The target is 4-hydroxybenzoyl-CoA thioesterase from Verrucomicrobiota.

Target sequence: MEVSDRCRISTDIRVMYFDTDAGGVVHNIVYLRFIETARTLLAMNMGMSFEEIKRTQIHPVVVRTEIDYKRPAVLGDIVVVNGWLAETTPARFWVEFEIVRPSDSTLLVKCRQSLALVQMPAGKLIRLPEGFPENFVMPAA

Starting nanobody, numbered sequentially along the chain: EVQLVESGGGVVQPGGSLRLSCVASRILSGSDRMAWYRQTPGNQRDWLATILRFGKAVYADSVKGRFTVSRDNAKNTVYLQMNSLRPEDTALYYCRDSDDGYWGQGTLVTVSS

Backbone model:
Amino acid sequence: MEVSDRCRISTDIRVMYFDTDAGGVVHNIVYLRFIETARTLLAMNMGMSFEEIKRTQIHPVVVRTEIDYKRPAVLGDIVVVNGWLAETTPARFWVEFEIVRPSDSTLLVKCRQSLALVQMPAGKLIRLPEGFPENFVMPAA
Amino acid sequence: EVQLVESGGGVVQPGGSLRLSCVASRILSGSDRMAWYRQTPGNQRDWLATILRFGKAVYADSVKGRFTVSRDNAKNTVYLQMNSLRPEDTALYYCRDSDDGYWGQGTLVTVSS
């Protein structure tokens, strides 16, 4: 599969005490924070910077999350979150994520999220602009 | 079924370089994590490096800065470029497909004067 550089991201996360339960195992909800970190960086790479979102008032919002917990991360692990734009339709886009522990090359988590664009402050769903993600700028209402 | 064949091992002087190859019997696109390990007699295999989806590589501290992993998907091949070799790098080197857990046969690297 060929995914352009602006539509993919890879980021390292070190598992800290606050990520884990008493047994040193990452809590299942914490993986969504790792994914949100990667999703934020991916959005920025695609042109949806904090500044552009503020300027346009167009926000990407998660509509659905599908997540498979395959193996746990533990305290002190370095994990890599790979994220990429997998699919677009006129109204939605899908991003996929993998969380991997490189030191034993183990796949820990797979995740797929669907997103929509919302025009604030009204909260109205909008169609993806033509040429998304290259064209994040919307025509004037 | 995936078969992995390592090659490129040999005898090299300290400070020298070698490039190891790991050729897979079929396309590795579904197996997006490939790793290199080495083993000395009487010891467990040591992890050296992993190449992930989109080409990100992660290295063990013992080889960071000296070894580089890369891949050529057109040739179904993963490489390990080893520079500034030291006698303690003498080992049998293996590649592994971590999605399927397959190992190659290994290729011997000897670093000696």

All structures and outcomes here are computed predictions, untested by experiment.

## Position 30

The first mutant changes the binder's glycine 30 to glutamate, at a CDR1 position with no stable target contact. Predicted affinity rises sharply, and this becomes the incumbent, the design later mutations build on. Glu30 makes no lasting contact either, and binder Ser98 loses its hydrogen bond to target Ser105 in this model, so the contacts don't explain the gain.

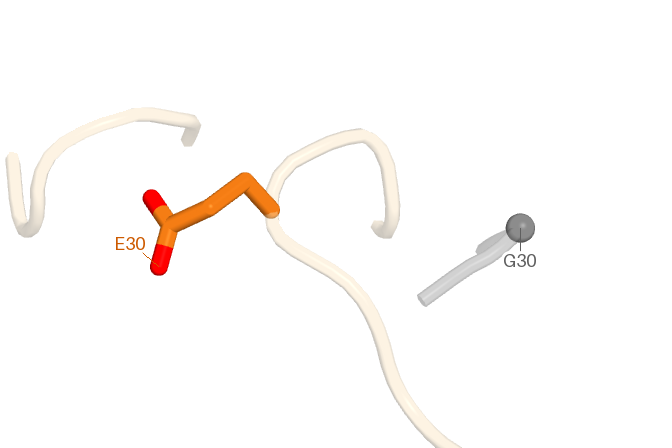
Glycine 30 to glutamate, with the old binder overlaid on the new pose: old residue gray, new orange, and no target residue (blue in other close-ups) near enough to draw. Throughout, dashed lines are the polar contacts of just the one model drawn; some don't hold up in repeat predictions, and the text doesn't count them.

## Position 99

In CDR3 we change aspartate 99 to threonine; the aspartate has no regular partner on the target. The mutant comes out ahead in the prediction and is kept. Thr99 also stays off the target, but binder Thr50 now rests against target Ser105, so the benefit may be indirect.

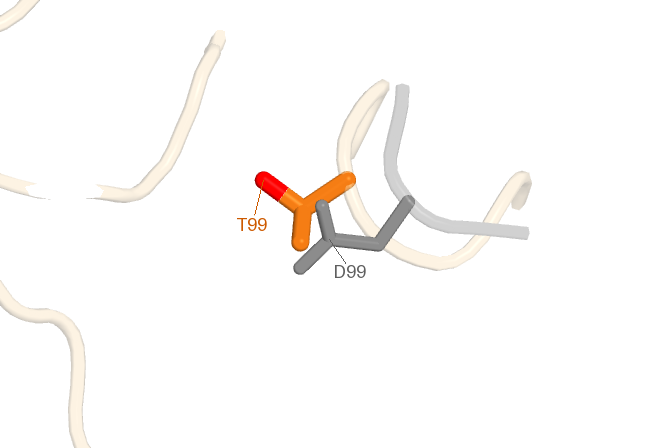
Aspartate 99 to threonine, with no target residue in range.

## Positions 31 and 56

Two mutations come together: serine 31 to arginine and lysine 56 to asparagine. Ser31 only grazes target Glu98, while Lys56, in CDR2, lies against target Ser10 and Val80 and forms a salt bridge with Asp12. The pair is predicted to bind far worse and is dropped. Arg31 finds no stable partner, and Asn56 hydrogen-bonds to target Asn82 instead. Losing the salt bridge is a plausible cause, though neither mutation is tested alone.

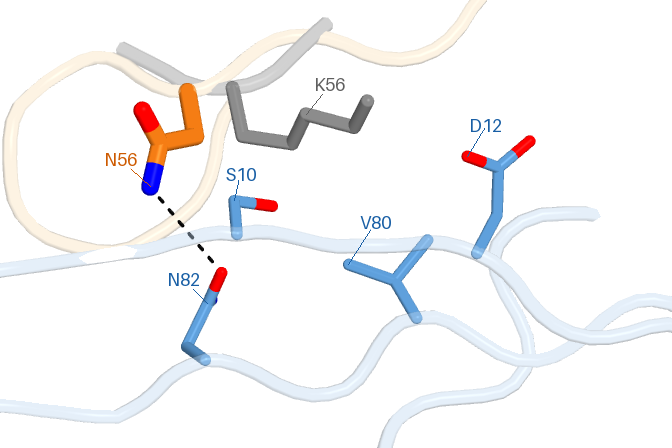
Lysine 56 to asparagine, with target Ser10, Asp12, Val80 and Asn82.

## Positions 54 and 98

Next come phenylalanine 54 to histidine in CDR2 and serine 98 to arginine in CDR3. Phe54 sits against target Val3, Arg8 and Trp84, and in the incumbent Ser98 hydrogen-bonds to target Ser105. This mutant comes out far behind in the prediction. It cannot be placed reliably on the target, so we can neither read new contacts nor divide the blame.

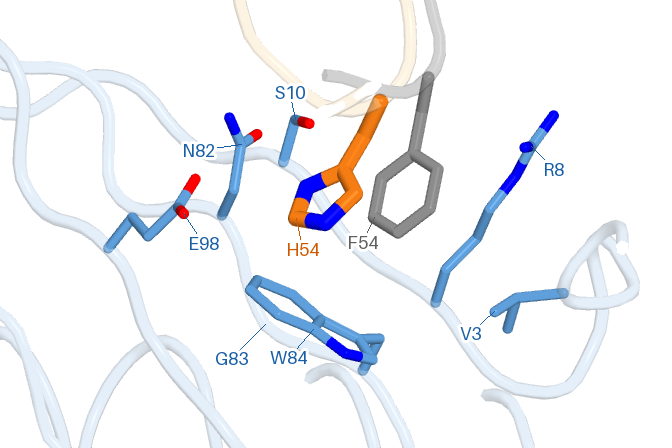
Phenylalanine 54 to histidine, overlaid on the earlier pose, with target residues including Val3, Arg8 and Trp84.

## Position 98

Changing serine 98 to aspartate alters only the binder residue that hydrogen-bonds to target Ser105. Predicted affinity falls steeply. Asp98 keeps the bond and lies against Ser105, although binder Thr50 no longer rests there. The cost may come from partly burying a charge near the target's acidic Asp104.

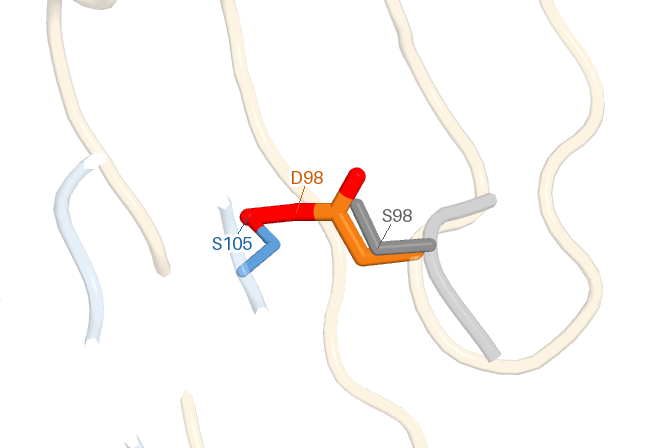
Serine 98 to aspartate, beside target Ser105.

## Position 54

Mutating phenylalanine 54 to alanine removes the ring that meets target Val3, Arg8 and Trp84. The result is a much poorer predicted binder, with no dependable placement on the target. That suggests the ring is an anchor, covering a patch that a methyl group cannot.

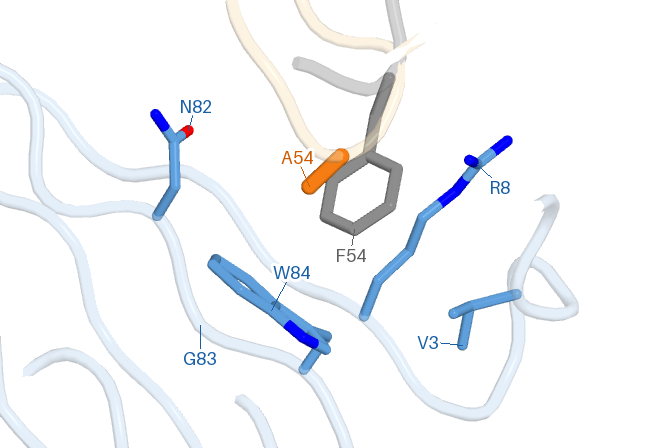
Phenylalanine 54 to alanine, with target Val3, Arg8, Asn82, Gly83 and Trp84.

## Positions 55 and 98

This mutant combines glycine 55 to aspartate with serine 98 to glycine. Gly55, in CDR2, has no persistent contact, and Ser98 has its hydrogen bond to target Ser105. It is predicted to bind better, and both mutations enter the incumbent. Asp55 stays free, and Gly98 just brushes Ser105. Binder Thr50 lets go of Ser105, while framework Tyr37 gains a hydrogen bond to the backbone of target Ser103. Removing a side chain may let this target loop settle against the framework, but neither mutation can be credited alone.

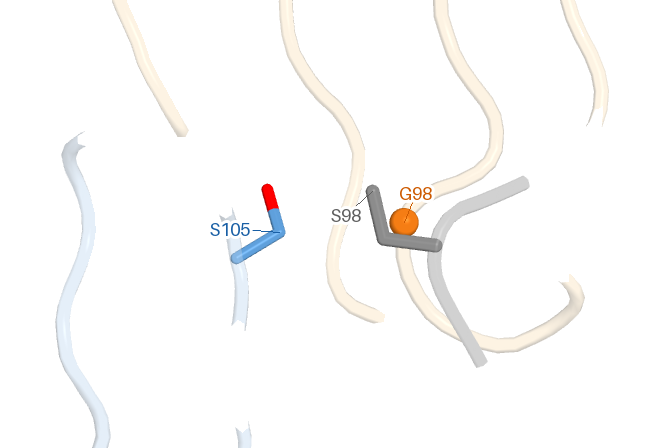
Serine 98 to glycine, beside target Ser105.

## Position 53

Now we change arginine 53 to glycine. This CDR2 arginine leans on target Trp84 and forms a salt bridge with Glu98. Predicted affinity falls a long way, and the incumbent stands. Gly53 manages only a glancing contact with target Asn82. The lost interactions probably account for this, perhaps along with a floppier loop.

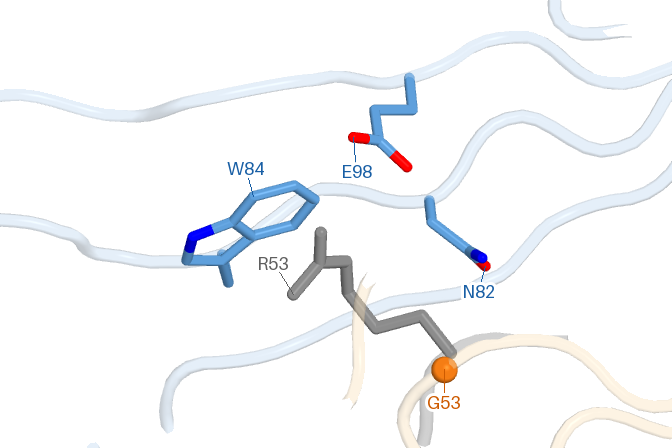
Arginine 53 to glycine, with target Asn82, Trp84 and Glu98.

## Position 54 again

Changing phenylalanine 54 to glutamate puts a carboxylate where the ring meets target Val3, Arg8 and Trp84. The mutant is predicted to bind much worse. Glu54 forms no lasting contact, even with Arg8, and binder Arg53 loses its salt bridge to target Glu98. As with alanine, the likely problem is the loss of a large nonpolar surface.

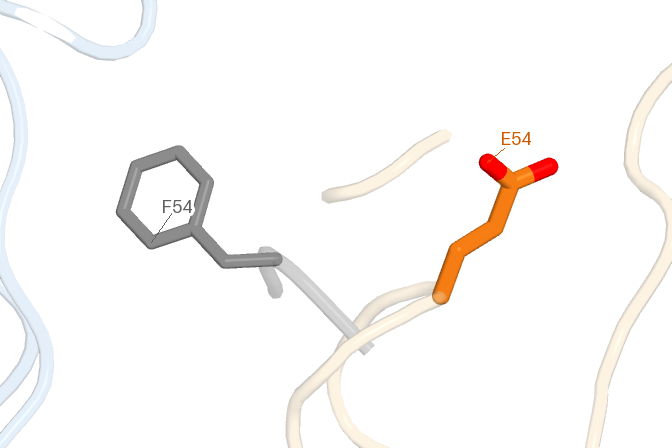
Phenylalanine 54 to glutamate, with the old binder overlaid on the new pose and no target residue close enough to draw.

## Position 55

The mutation of aspartate 55 to asparagine neutralizes a binder residue with no fixed target partner. Predicted affinity is essentially unchanged, so Asp55 stays. Asn55 is equally unengaged, and binder Phe54 slips off target Val3 at no evident cost. The charge at 55 therefore seems unimportant to the earlier gain.

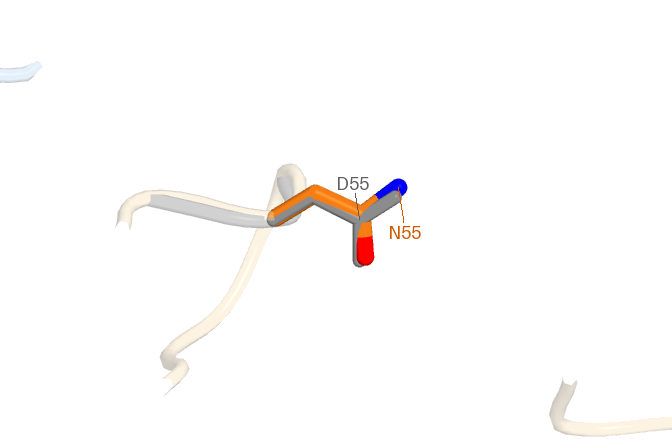
Aspartate 55 to asparagine, with no target residue in range.

## Position 98 again

Next is glycine 98 to lysine, where the binder only skims target Ser105. The prediction puts this mutant far behind the incumbent. Yet it adds contacts: Lys98 lies against target Asp104 and Ser105, and binder Thr50 hydrogen-bonds to Ser105. Since aspartate also fares badly here, crowding or burial of either charge is a better explanation than repulsion from Asp104.

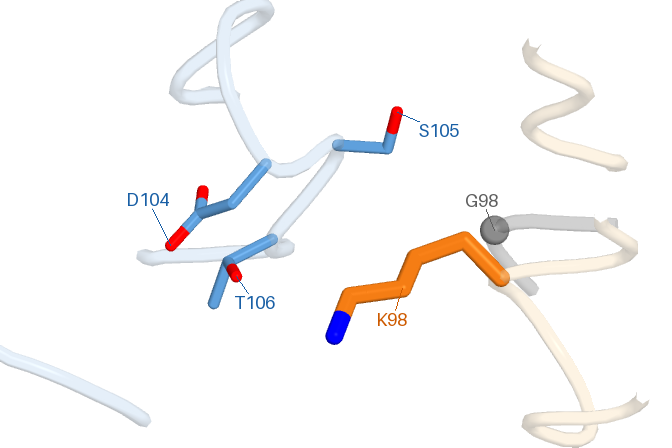
Glycine 98 to lysine, with target Asp104, Ser105 and Thr106.

## Position 100

In CDR3, changing aspartate 100 to leucine replaces a residue that makes no consistent target contact. The two designs come out about level in the prediction, and Asp100 is retained. Leu100 doesn't engage the target either, which probably explains the indifference.

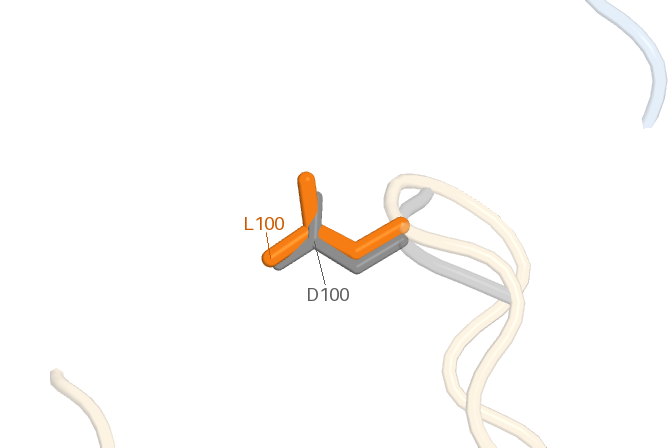
Aspartate 100 to leucine, with no target residue near enough to show.

## Position 53 again

Mutating arginine 53 to tyrosine puts an aromatic ring in place of the side chain that meets target Trp84 and Glu98. This is a far poorer predicted binder. Tyr53 still touches Trp84 and reaches target Met1, but the salt bridge is gone. Together with the glycine result, this suggests that the charge matters and bulk cannot replace it.

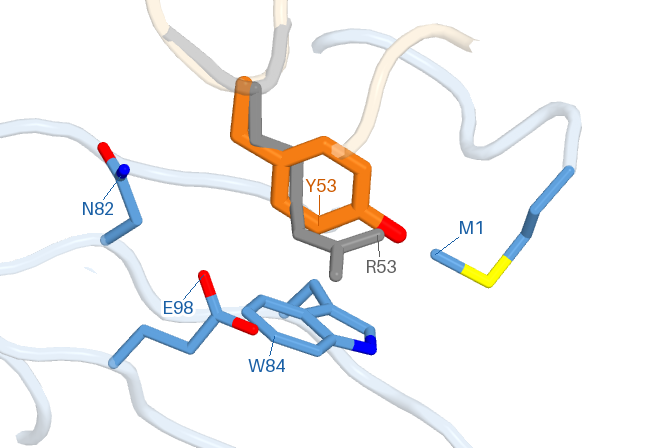
Arginine 53 to tyrosine, with target Met1, Asn82, Trp84 and Glu98.

## Position 56

We then change lysine 56 to arginine. The lysine touches target Ser10 and Val80 and pairs with Asp12. Predicted affinity holds about steady, and the incumbent keeps Lys56. Arg56 preserves the salt bridge and Ser10 contact, adding a hydrogen bond to Ser10 while leaving Val80. Either long, positive side chain appears to serve.

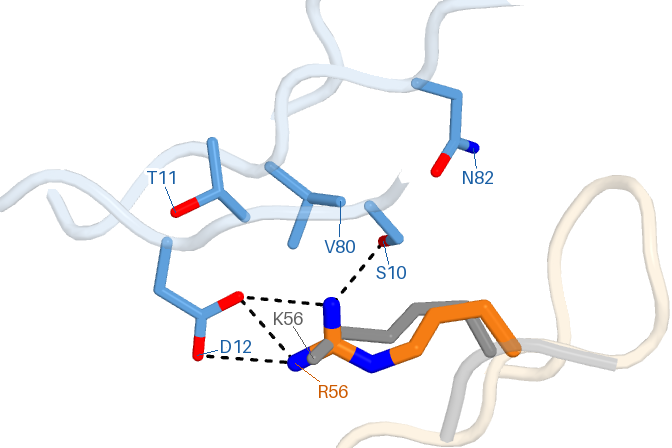
Lysine 56 to arginine, with target Ser10, Thr11, Asp12, Val80 and Asn82.

## Position 52

Changing leucine 52 to alanine shortens a CDR2 side chain that nestles against target Val80 and Val100. The mutant is predicted to bind worse and is set aside. Ala52 holds neither valine, so lost hydrophobic packing is the likely reason.

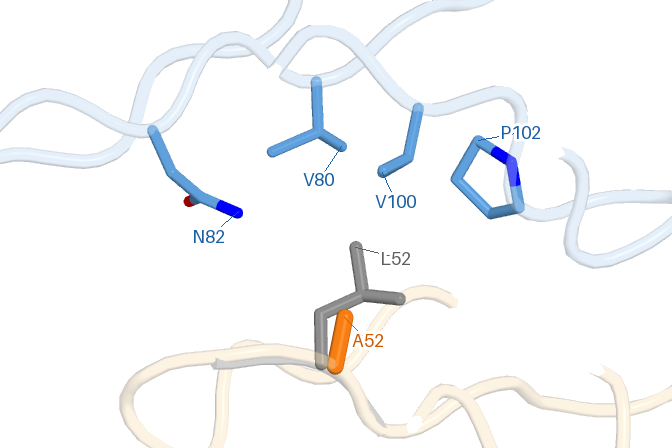
Leucine 52 to alanine, with target Val80, Asn82, Val100 and Pro102.

## What the predictions favor

The best design carries glycine 30 to glutamate, glycine 55 to aspartate, serine 98 to glycine and aspartate 99 to threonine. It is predicted to bind far better than the starting nanobody, with a confidently modelled interface.

Final sequence: EVQLVESGGGVVQPGGSLRLSCVASRILSESDRMAWYRQTPGNQRDWLATILRFDKAVYADSVKGRFTVSRDNAKNTVYLQMNSLRPEDTALYYCRDGTDGYWGQGTLVTVSS

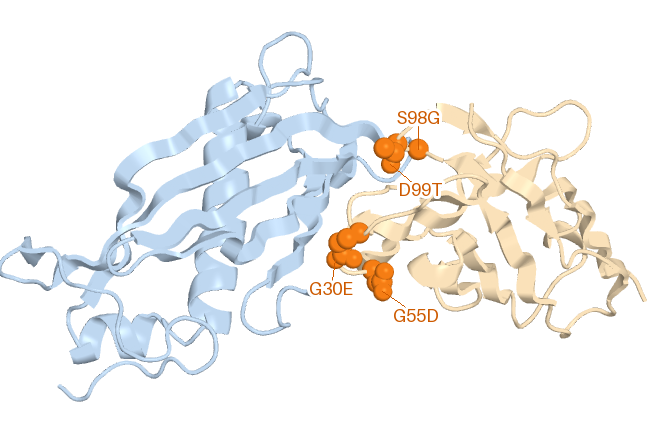
The final complex, with the target pale blue, the binder pale orange and side chains that differ from the start as orange spheres.

The predictions favor a CDR2 that matches the target's exposed strands. Binder position 54 wants a large nonpolar ring against target Val3, Arg8 and Trp84, and position 52 a leucine-sized hydrophobe against Val80 and Val100. Positive charges complete the match: arginine at 53 for target Glu98, and lysine or arginine at 56 for target Asp12.

The target's Pro102 to Ser105 loop is held by binder Arg33, Tyr37, Trp47, Thr50 and Val58, through backbone hydrogen bonds and packing, though none of these residues is varied here. Beside that loop, the predictions favor a small, uncharged residue at binder position 98. They also favor Glu30 and Thr99, for reasons direct contacts don't reveal, and tolerate asparagine at 55 and leucine at 100.

To preserve predicted affinity, avoid trimming 52 or 54, making 54 acidic, giving up either salt bridge, or putting a larger, charged side chain at 98, even one that adds contacts.